# Substitutions in a minibinder against a halobacterial Gyd domain protein

The binder covers a β-sheet surface on its target, a Gyd domain protein from Halobacteria, along with neighboring loops and a partly helical stretch near the C-terminus. Leucine, valine, methionine and aromatic side chains lie here among polar and acidic ones.

Target sequence: MPHQNEFTEYALLADIRTTDVQNPQELAAIWGPIRQECTDVGAEVTHSYAVLGEHDFLVLLDAPSRDVCFKASLIMERHGLDVQSMEVVPTEAFGELVEDL

Starting binder, 94 residues: SEEERLLAVAREQAIALAKAFAEHSPALPADFDADKERLDVSLIATPAESGGRAVFQILLKDEGGRVPVRVFAFADPDPENPDKPEISLALEHS

Co-folded model of the target and the binder:
Amino acid sequence: MPHQNEFTEYALLADIRTTDVQNPQELAAIWGPIRQECTDVGAEVTHSYAVLGEHDFLVLLDAPSRDVCFKASLIMERHGLDVQSMEVVPTEAFGELVEDL
Amino acid sequence: SEEERLLAVAREQAIALAKAFAEHSPALPADFDADKERLDVSLIATPAESGGRAVFQILLKDEGGRVPVRVFAFADPDPENPDKPEISLALEHS
Repeated sequence: MPHQNEFTEYALLADIRTTDVQNPQELAAIWGPIRQECTDVGAEVTHSYAVLGEHDFLVLLDAPSRDVCFKASLIMERHGLDVQSMEVVPTEAFGELVEDL
Repeated sequence: SEEERLLAVAREQAIALAKAFAEHSPALPADFDADKERLDVSLIATPAESGGRAVFQILLKDEGGRVPVRVFAFADPDPENPDKPEISLALEHS
């Protein structure tokens, strides 16, 4: 049992806001500060992945609450990303799912 | 290799779960048929890149090529049952 706070895994989809981040060097430079600032508010960025298609990054985050995940999303937005979050859930949480796995 | 085996099993299981979800999703048309609809599966990260986890993106495209549902599947190896990695999902509806 987690002690006083349960940590939940979140997936954040992030898009580059082109008015704020205009080249690869600026883009590469934001992740260190983002990780540190997220740690300072109680969130741990565990991975970030470049993705293809409608979004630019998938960011995995451990946070004790939705409020902390929201703070992490604001941190990313201050660094020039537009962010939306999703909770990562085990497949058994979908109830009547297929058993052919 | 062991990584290649994990990726192959995880990919198949992630696709099966995405299809099962598509059959019940309110974001997809009632006549959506995942076997006839185009699935676009991409490997986002190998276990070597993710500390042991495989990450897939699965796009569920309708007949017009739009993506009403995007699924991220996270496969964590289970050393006690290597043919059944633990799958977790995160879903985006457009």

All structures and outcomes here are computed, with each substitution's effect inferred from a predicted interface rather than measured. Each mutant is made from, and compared with, the best design so far, called the template. Substitutions are always in the binder.

## 1. A45I/S50F

With A45I/S50F, predicted binding is reduced. Both substitutions add hydrophobic bulk, in strand 1 and a loop respectively. Neither the starting design nor this mutant is placed reliably on the target, so contacts cannot explain the difference.

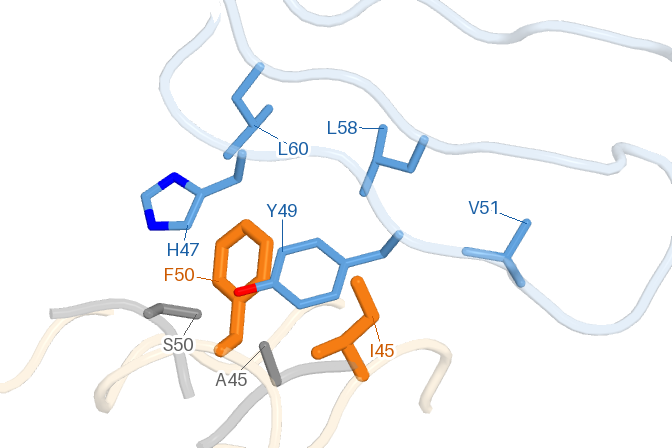
S50F and A45I near target H47, Y49 and V51, with old side chains in gray, new ones in orange and target residues in blue. Dashes in these pictures mark polar contacts in a single prediction; the description keeps to bonds found in a majority of the models.

## 2. E92H

E92H greatly improves the modelled interface and gives the new template. The binder now takes a definite position, with H92 in strand 4 resting against target L13, Q84 and M86 and hydrogen-bonding to Q84. A ring that can both pack and hydrogen-bond probably suits this partly hydrophobic patch better than a charged carboxylate.

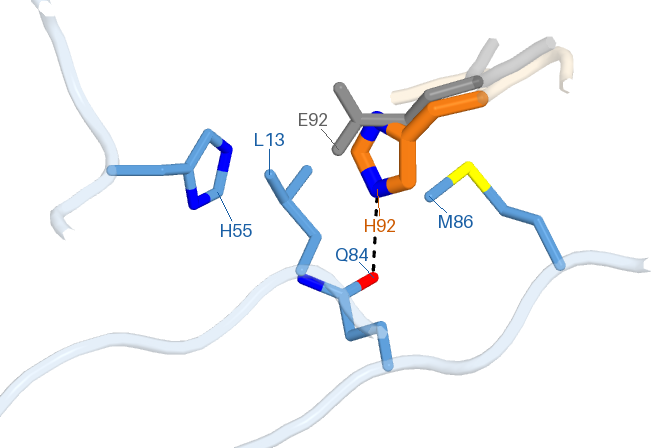
E92H with target L13, H55, Q84 and M86.

## 3. S88N

S88N is predicted to be harmful. In the template, this strand 4 serine only brushes target V88, V89, P90 and T91, yet with asparagine the binder's placement becomes uncertain. A small side chain may fit best here, though such light contacts do not establish why.

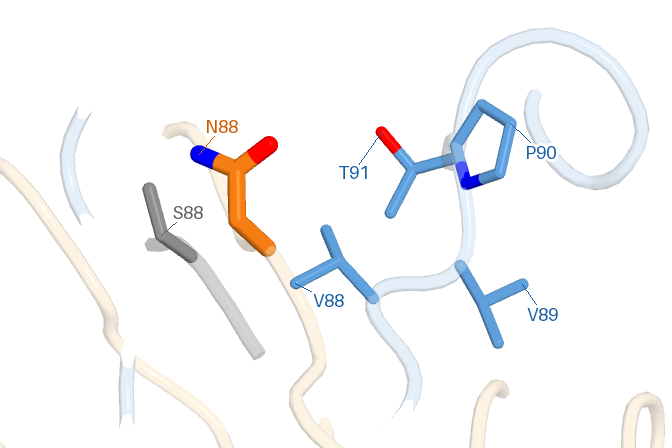
S88N beside target V88, V89, P90 and T91.

## 4. A16W/R53N/Q57V/L89R

A16W/R53N/Q57V/L89R is strongly disfavored by the calculation, and no reliable complex remains. In the template, binder R53 forms a salt bridge with target E9, while binder L89 pairs its backbone with target V89 and packs against F94. Binder A16 and Q57 make only glancing contacts. Losing the salt bridge and putting a charge beside a phenylalanine are both plausible causes.

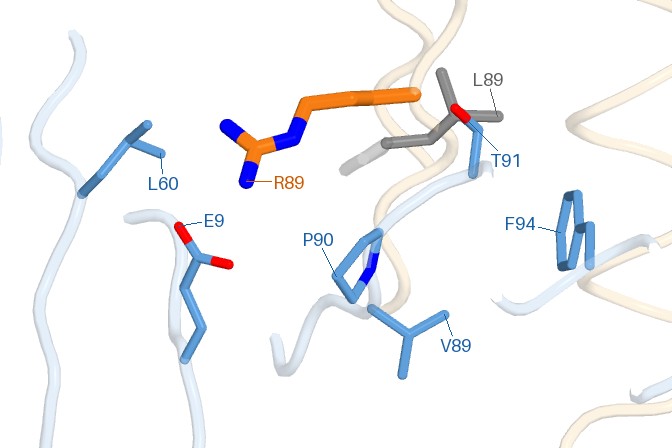
L89R with target E9, V89, T91 and F94.

## 5. F21W/E49P/I87V/A90D

The modelled interface deteriorates sharply with F21W/E49P/I87V/A90D, leaving the binder without a settled position. Binder A90 normally sits against target M86 and V88, a hydrophobic setting where aspartate is probably costly. Binder I87 packs against and hydrogen-bonds to target T91, so shortening it may also matter. Binder F21 and E49 have little or no contact beforehand.

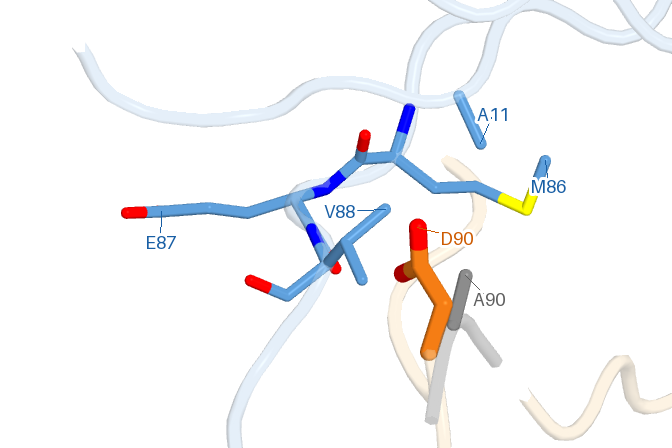
A90D, superimposed on the template's pose, with target A11, M86 and V88.

## 6. L17I/R53N/R70Q/L89Y

L17I/R53N/R70Q/L89Y is expected to hurt considerably. The mutant, which no longer docks convincingly, alters two packing leucines: L17 against target T91, V98 and L101, and L89 against target F94. It also removes arginines near target E9 and E54. Shape and charge change together, so their effects cannot be separated.

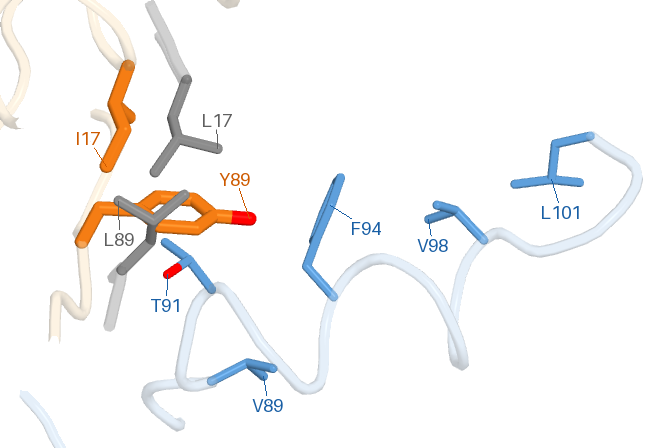
L89Y and L17I with target T91, F94, V98 and L101.

## 7. F72K

F72K alone greatly reduces predicted binding. The phenylalanine reaches from strand 3 to target L13, L58 and M86, whereas lysine leaves no dependable binding mode. This hydrophobic cluster likely needs a nonpolar partner and offers little to compensate a buried charge.

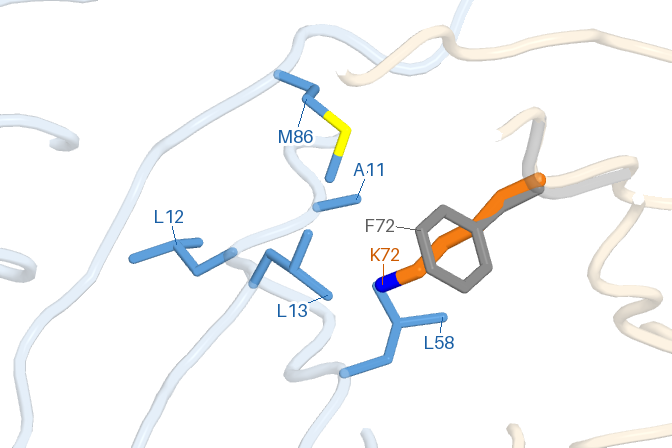
F72K, overlaid on the template's pose, with target L13, L58 and M86.

## 8. L89D/L91K

The calculation strongly disfavors L89D/L91K. Both leucines belong to strand 4, where L89 lies against target F94 and L91 grazes M86 and F94. With both replaced, the binder's position is unresolved, plausibly because charged groups must shed water to approach these nonpolar residues.

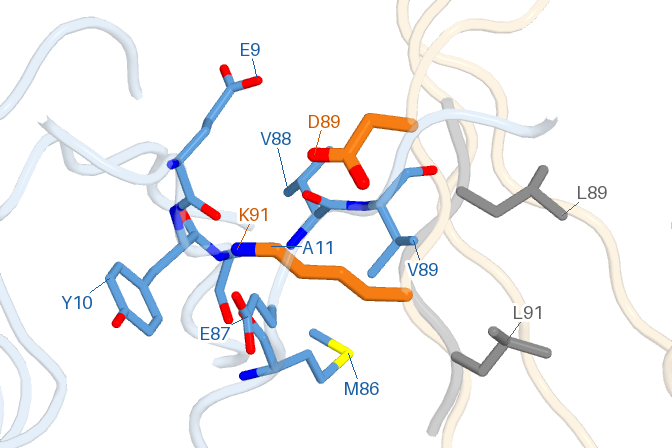
L89D and L91K, placed on the template's pose, with target M86, E87, V88 and V89.

## 9. A16K/L17A

A16K/L17A is predicted to be helpful, and both helix 1 substitutions are carried forward. Binder L17 packs against target T91, V98 and L101, but A17 only skims T91. Position 16 gives up a faint contact with target L101, and binder A20 stops packing against target L97. These losses do not explain the gain, although a smaller residue at 17 might let the helix settle differently.

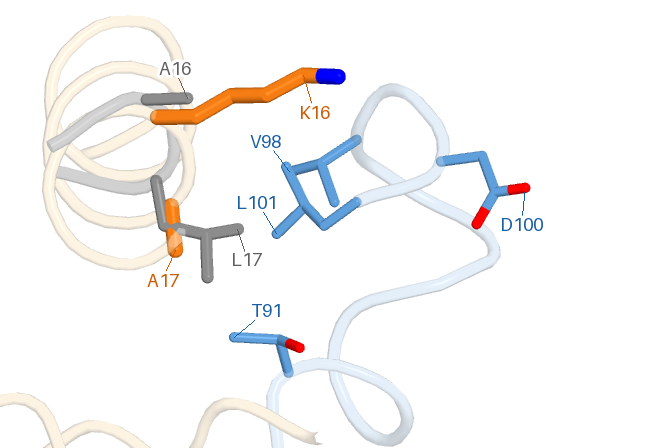
L17A and A16K with target T91, V98, D100 and L101.

## 10. A20V

A20V leaves predicted binding essentially unchanged, so the template keeps alanine. In helix 1, a marginal contact with target V98 gives way to valine packing against L101. Added hydrophobic contact does not necessarily bring an advantage.

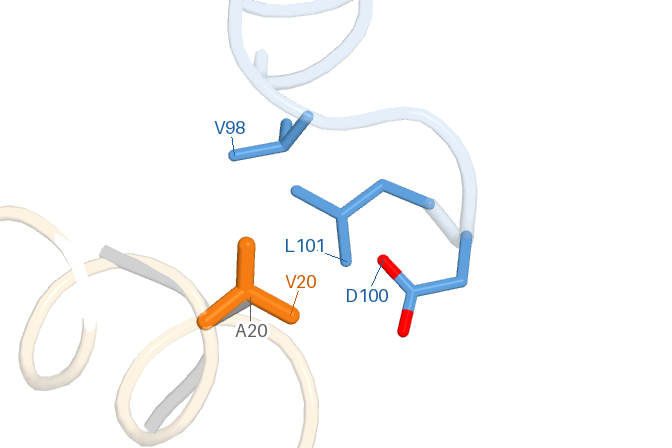
A20V near target V98, D100 and L101.

## 11. S50T/I87V/S88T/L89F

Predicted binding is much reduced by S50T/I87V/S88T/L89F, and the docking becomes uncertain. In the template, binder S50 hydrogen-bonds to target Y49, while I87 and L89 make backbone hydrogen bonds to target T91 and V89. Each substitution is chemically mild, but reshaping three consecutive side chains may disturb that pairing.

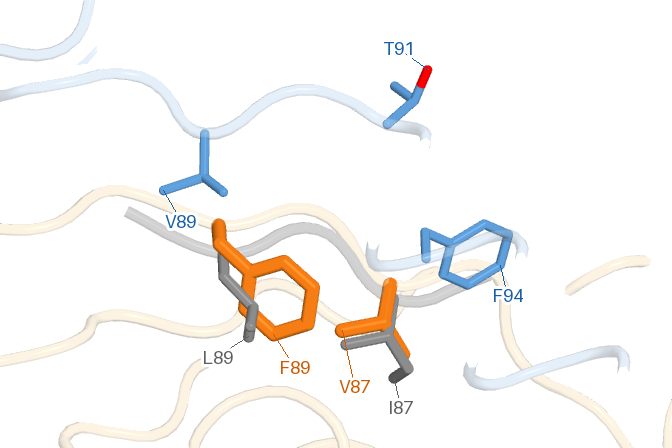
L89F and I87V with target V89, T91 and F94.

## 12. A17V/I87H/L89A/A90Y

A17V/I87H/L89A/A90Y is predicted to be very harmful, with no well-defined complex. Tyrosine may be too large for the place binder A90 occupies against target M86 and V88. Binder I87 and L89, which both lean on target T91, change at the same time, so no single substitution can be blamed.

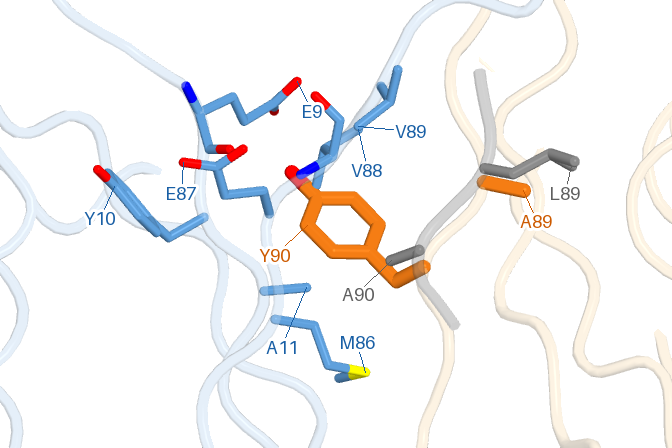
A90Y and L89A, superimposed on the template's pose, with target M86, V88 and V89.

## 13. S50G

The modelled interface improves with S50G, which joins the template. The loop serine both packs against and hydrogen-bonds to target Y49, whereas glycine bonds to it through the backbone. Glycine's conformational freedom may let the loop meet the tyrosine with less strain.

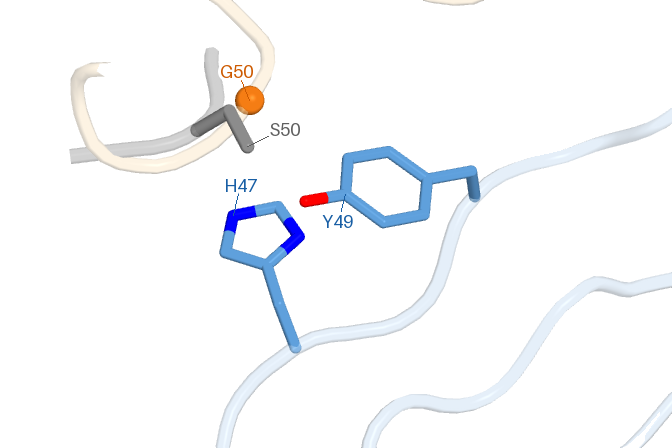
S50G beside target H47 and Y49.

## 14. I44W

I44W is expected to hurt badly. The strand 1 isoleucine lies against target Y49, while tryptophan instead contacts V51 and L58, and binder H92 gains packing against target M86. The new contacts seemingly fail to repay the loss at Y49 or the cost of accommodating a bulky ring.

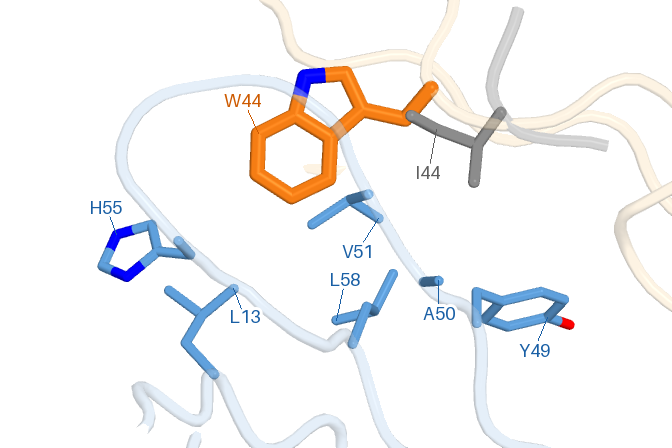
I44W with target Y49, V51 and L58.

## 15. V55K/E86D/S88R/L89K

With V55K/E86D/S88R/L89K, the modelled interface deteriorates severely and the binder cannot be placed with confidence. Lysines replace V55, which rests on target Y49, and L89, which rests on target T91, probably spoiling nonpolar packing. S88R also adds bulk, and E86D retains a negative charge at a position close to target E92.

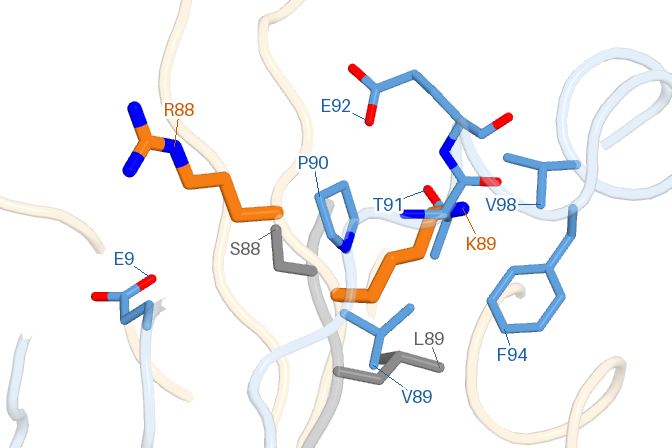
L89K and S88R, overlaid on the template's pose, with target V89, T91, E92 and F94.

## 16. I87L

I87L is predicted to be harmless but brings no clear gain, and isoleucine stays. Leucine preserves both the backbone hydrogen bonding and the packing with target T91, suggesting that either aliphatic shape of this size fits.

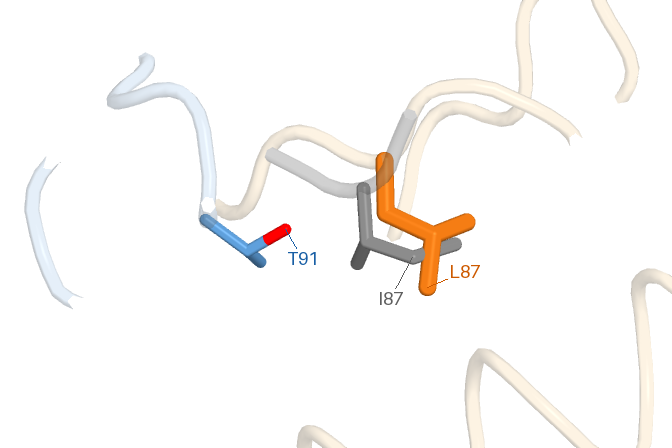
I87L beside target T91.

## 17. Q13R/E37Y/A75V/D76V

Q13R/E37Y/A75V/D76V is favored by the calculation and becomes the template. R13 in helix 1 just reaches target L101, while loop position 37 and strand 3 positions 75 and 76 have no persistent target contact before or after. Elsewhere, binder F21 and H92 gain packing against target V89 and M86 respectively, and binder L89 loses it against T91. The benefit may be indirect, through an adjusted fold or less negative charge near an acidic target.

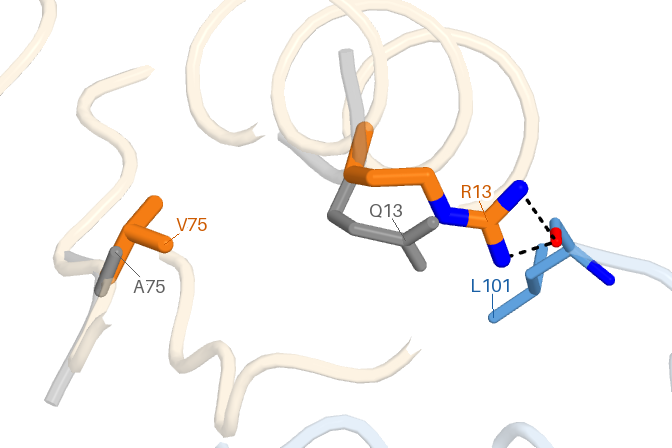
Q13R and A75V with target L101.

## 18. F74V/S88I/L91M/H92L

F74V/S88I/L91M/H92L sharply reduces predicted binding and leaves the binding mode in doubt. In the template, binder F74 covers target L58, L60 and V88, a span valine probably cannot match. Leucine at 92 also lacks histidine's ability to form a side-chain hydrogen bond with target Q84. Either could contribute, as could the changes at the lightly engaged positions 88 and 91.

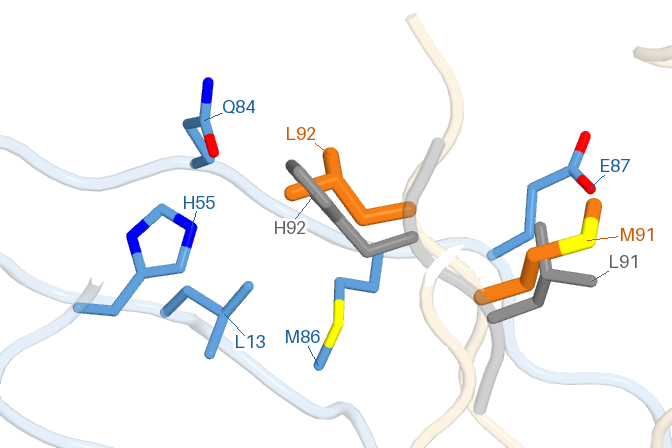
H92L and L91M with target L13, Q84 and M86.

## The resulting design

The best design overall is mutant 17, which carries Q13R/A16K/L17A/E37Y/S50G/A75V/D76V/E92H. Its predicted binding is greatly improved over the start, and its interface is modelled with confidence.

Final sequence: SEEERLLAVARERAIKAAKAFAEHSPALPADFDADKYRLDVSLIATPAEGGGRAVFQILLKDEGGRVPVRVFAFVVPDPENPDKPEISLALHHS

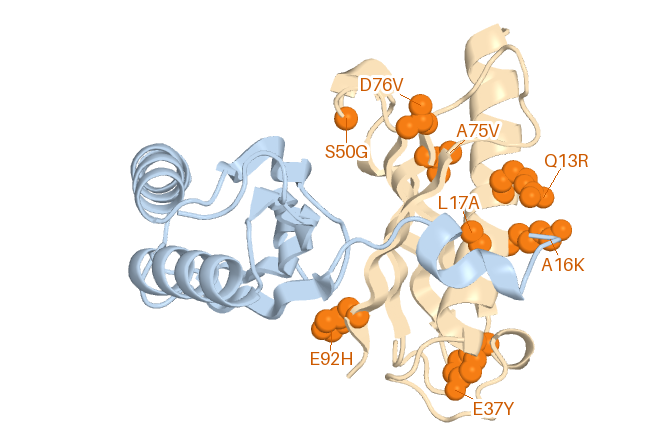
The whole final complex, with the target in pale blue, the binder in pale orange and side chains that differ from the start as orange spheres.

## What this target wants from a binder

The predictions favor a hydrophobic center, with binder F72 on target L13, L58 and M86, binder F74 on target L58, L60 and V88, and the small binder A90 against target M86 and V88. Beside it, histidine at 92 combines packing with a hydrogen bond to target Q84. Single substitutions support positions 72 and 92 most directly.

Along binder strand 4, the favored arrangement pairs the backbones of residues 87 and 89 with target T91 and V89. Isoleucine or leucine serves at 87, and serine is preferred at 88. Leucine at 89 meets target F94, and every mutant replacing it fares much worse, though always with other substitutions present.

Around this center, binder A45 and V55 pack against target Y49, with glycine favored at nearby position 50. Binder R53 and R70 form salt bridges with target E9 and E54. In the final model, helix 1 covers the target's C-terminal stretch: K16 contacts target D100 and L101, F21 meets V89 and F94, and H24 meets V98.

The predictions disfavor charges facing the hydrophobic patch, tryptophan at binder position 44, larger residues at 88, and several simultaneous changes along strand 4.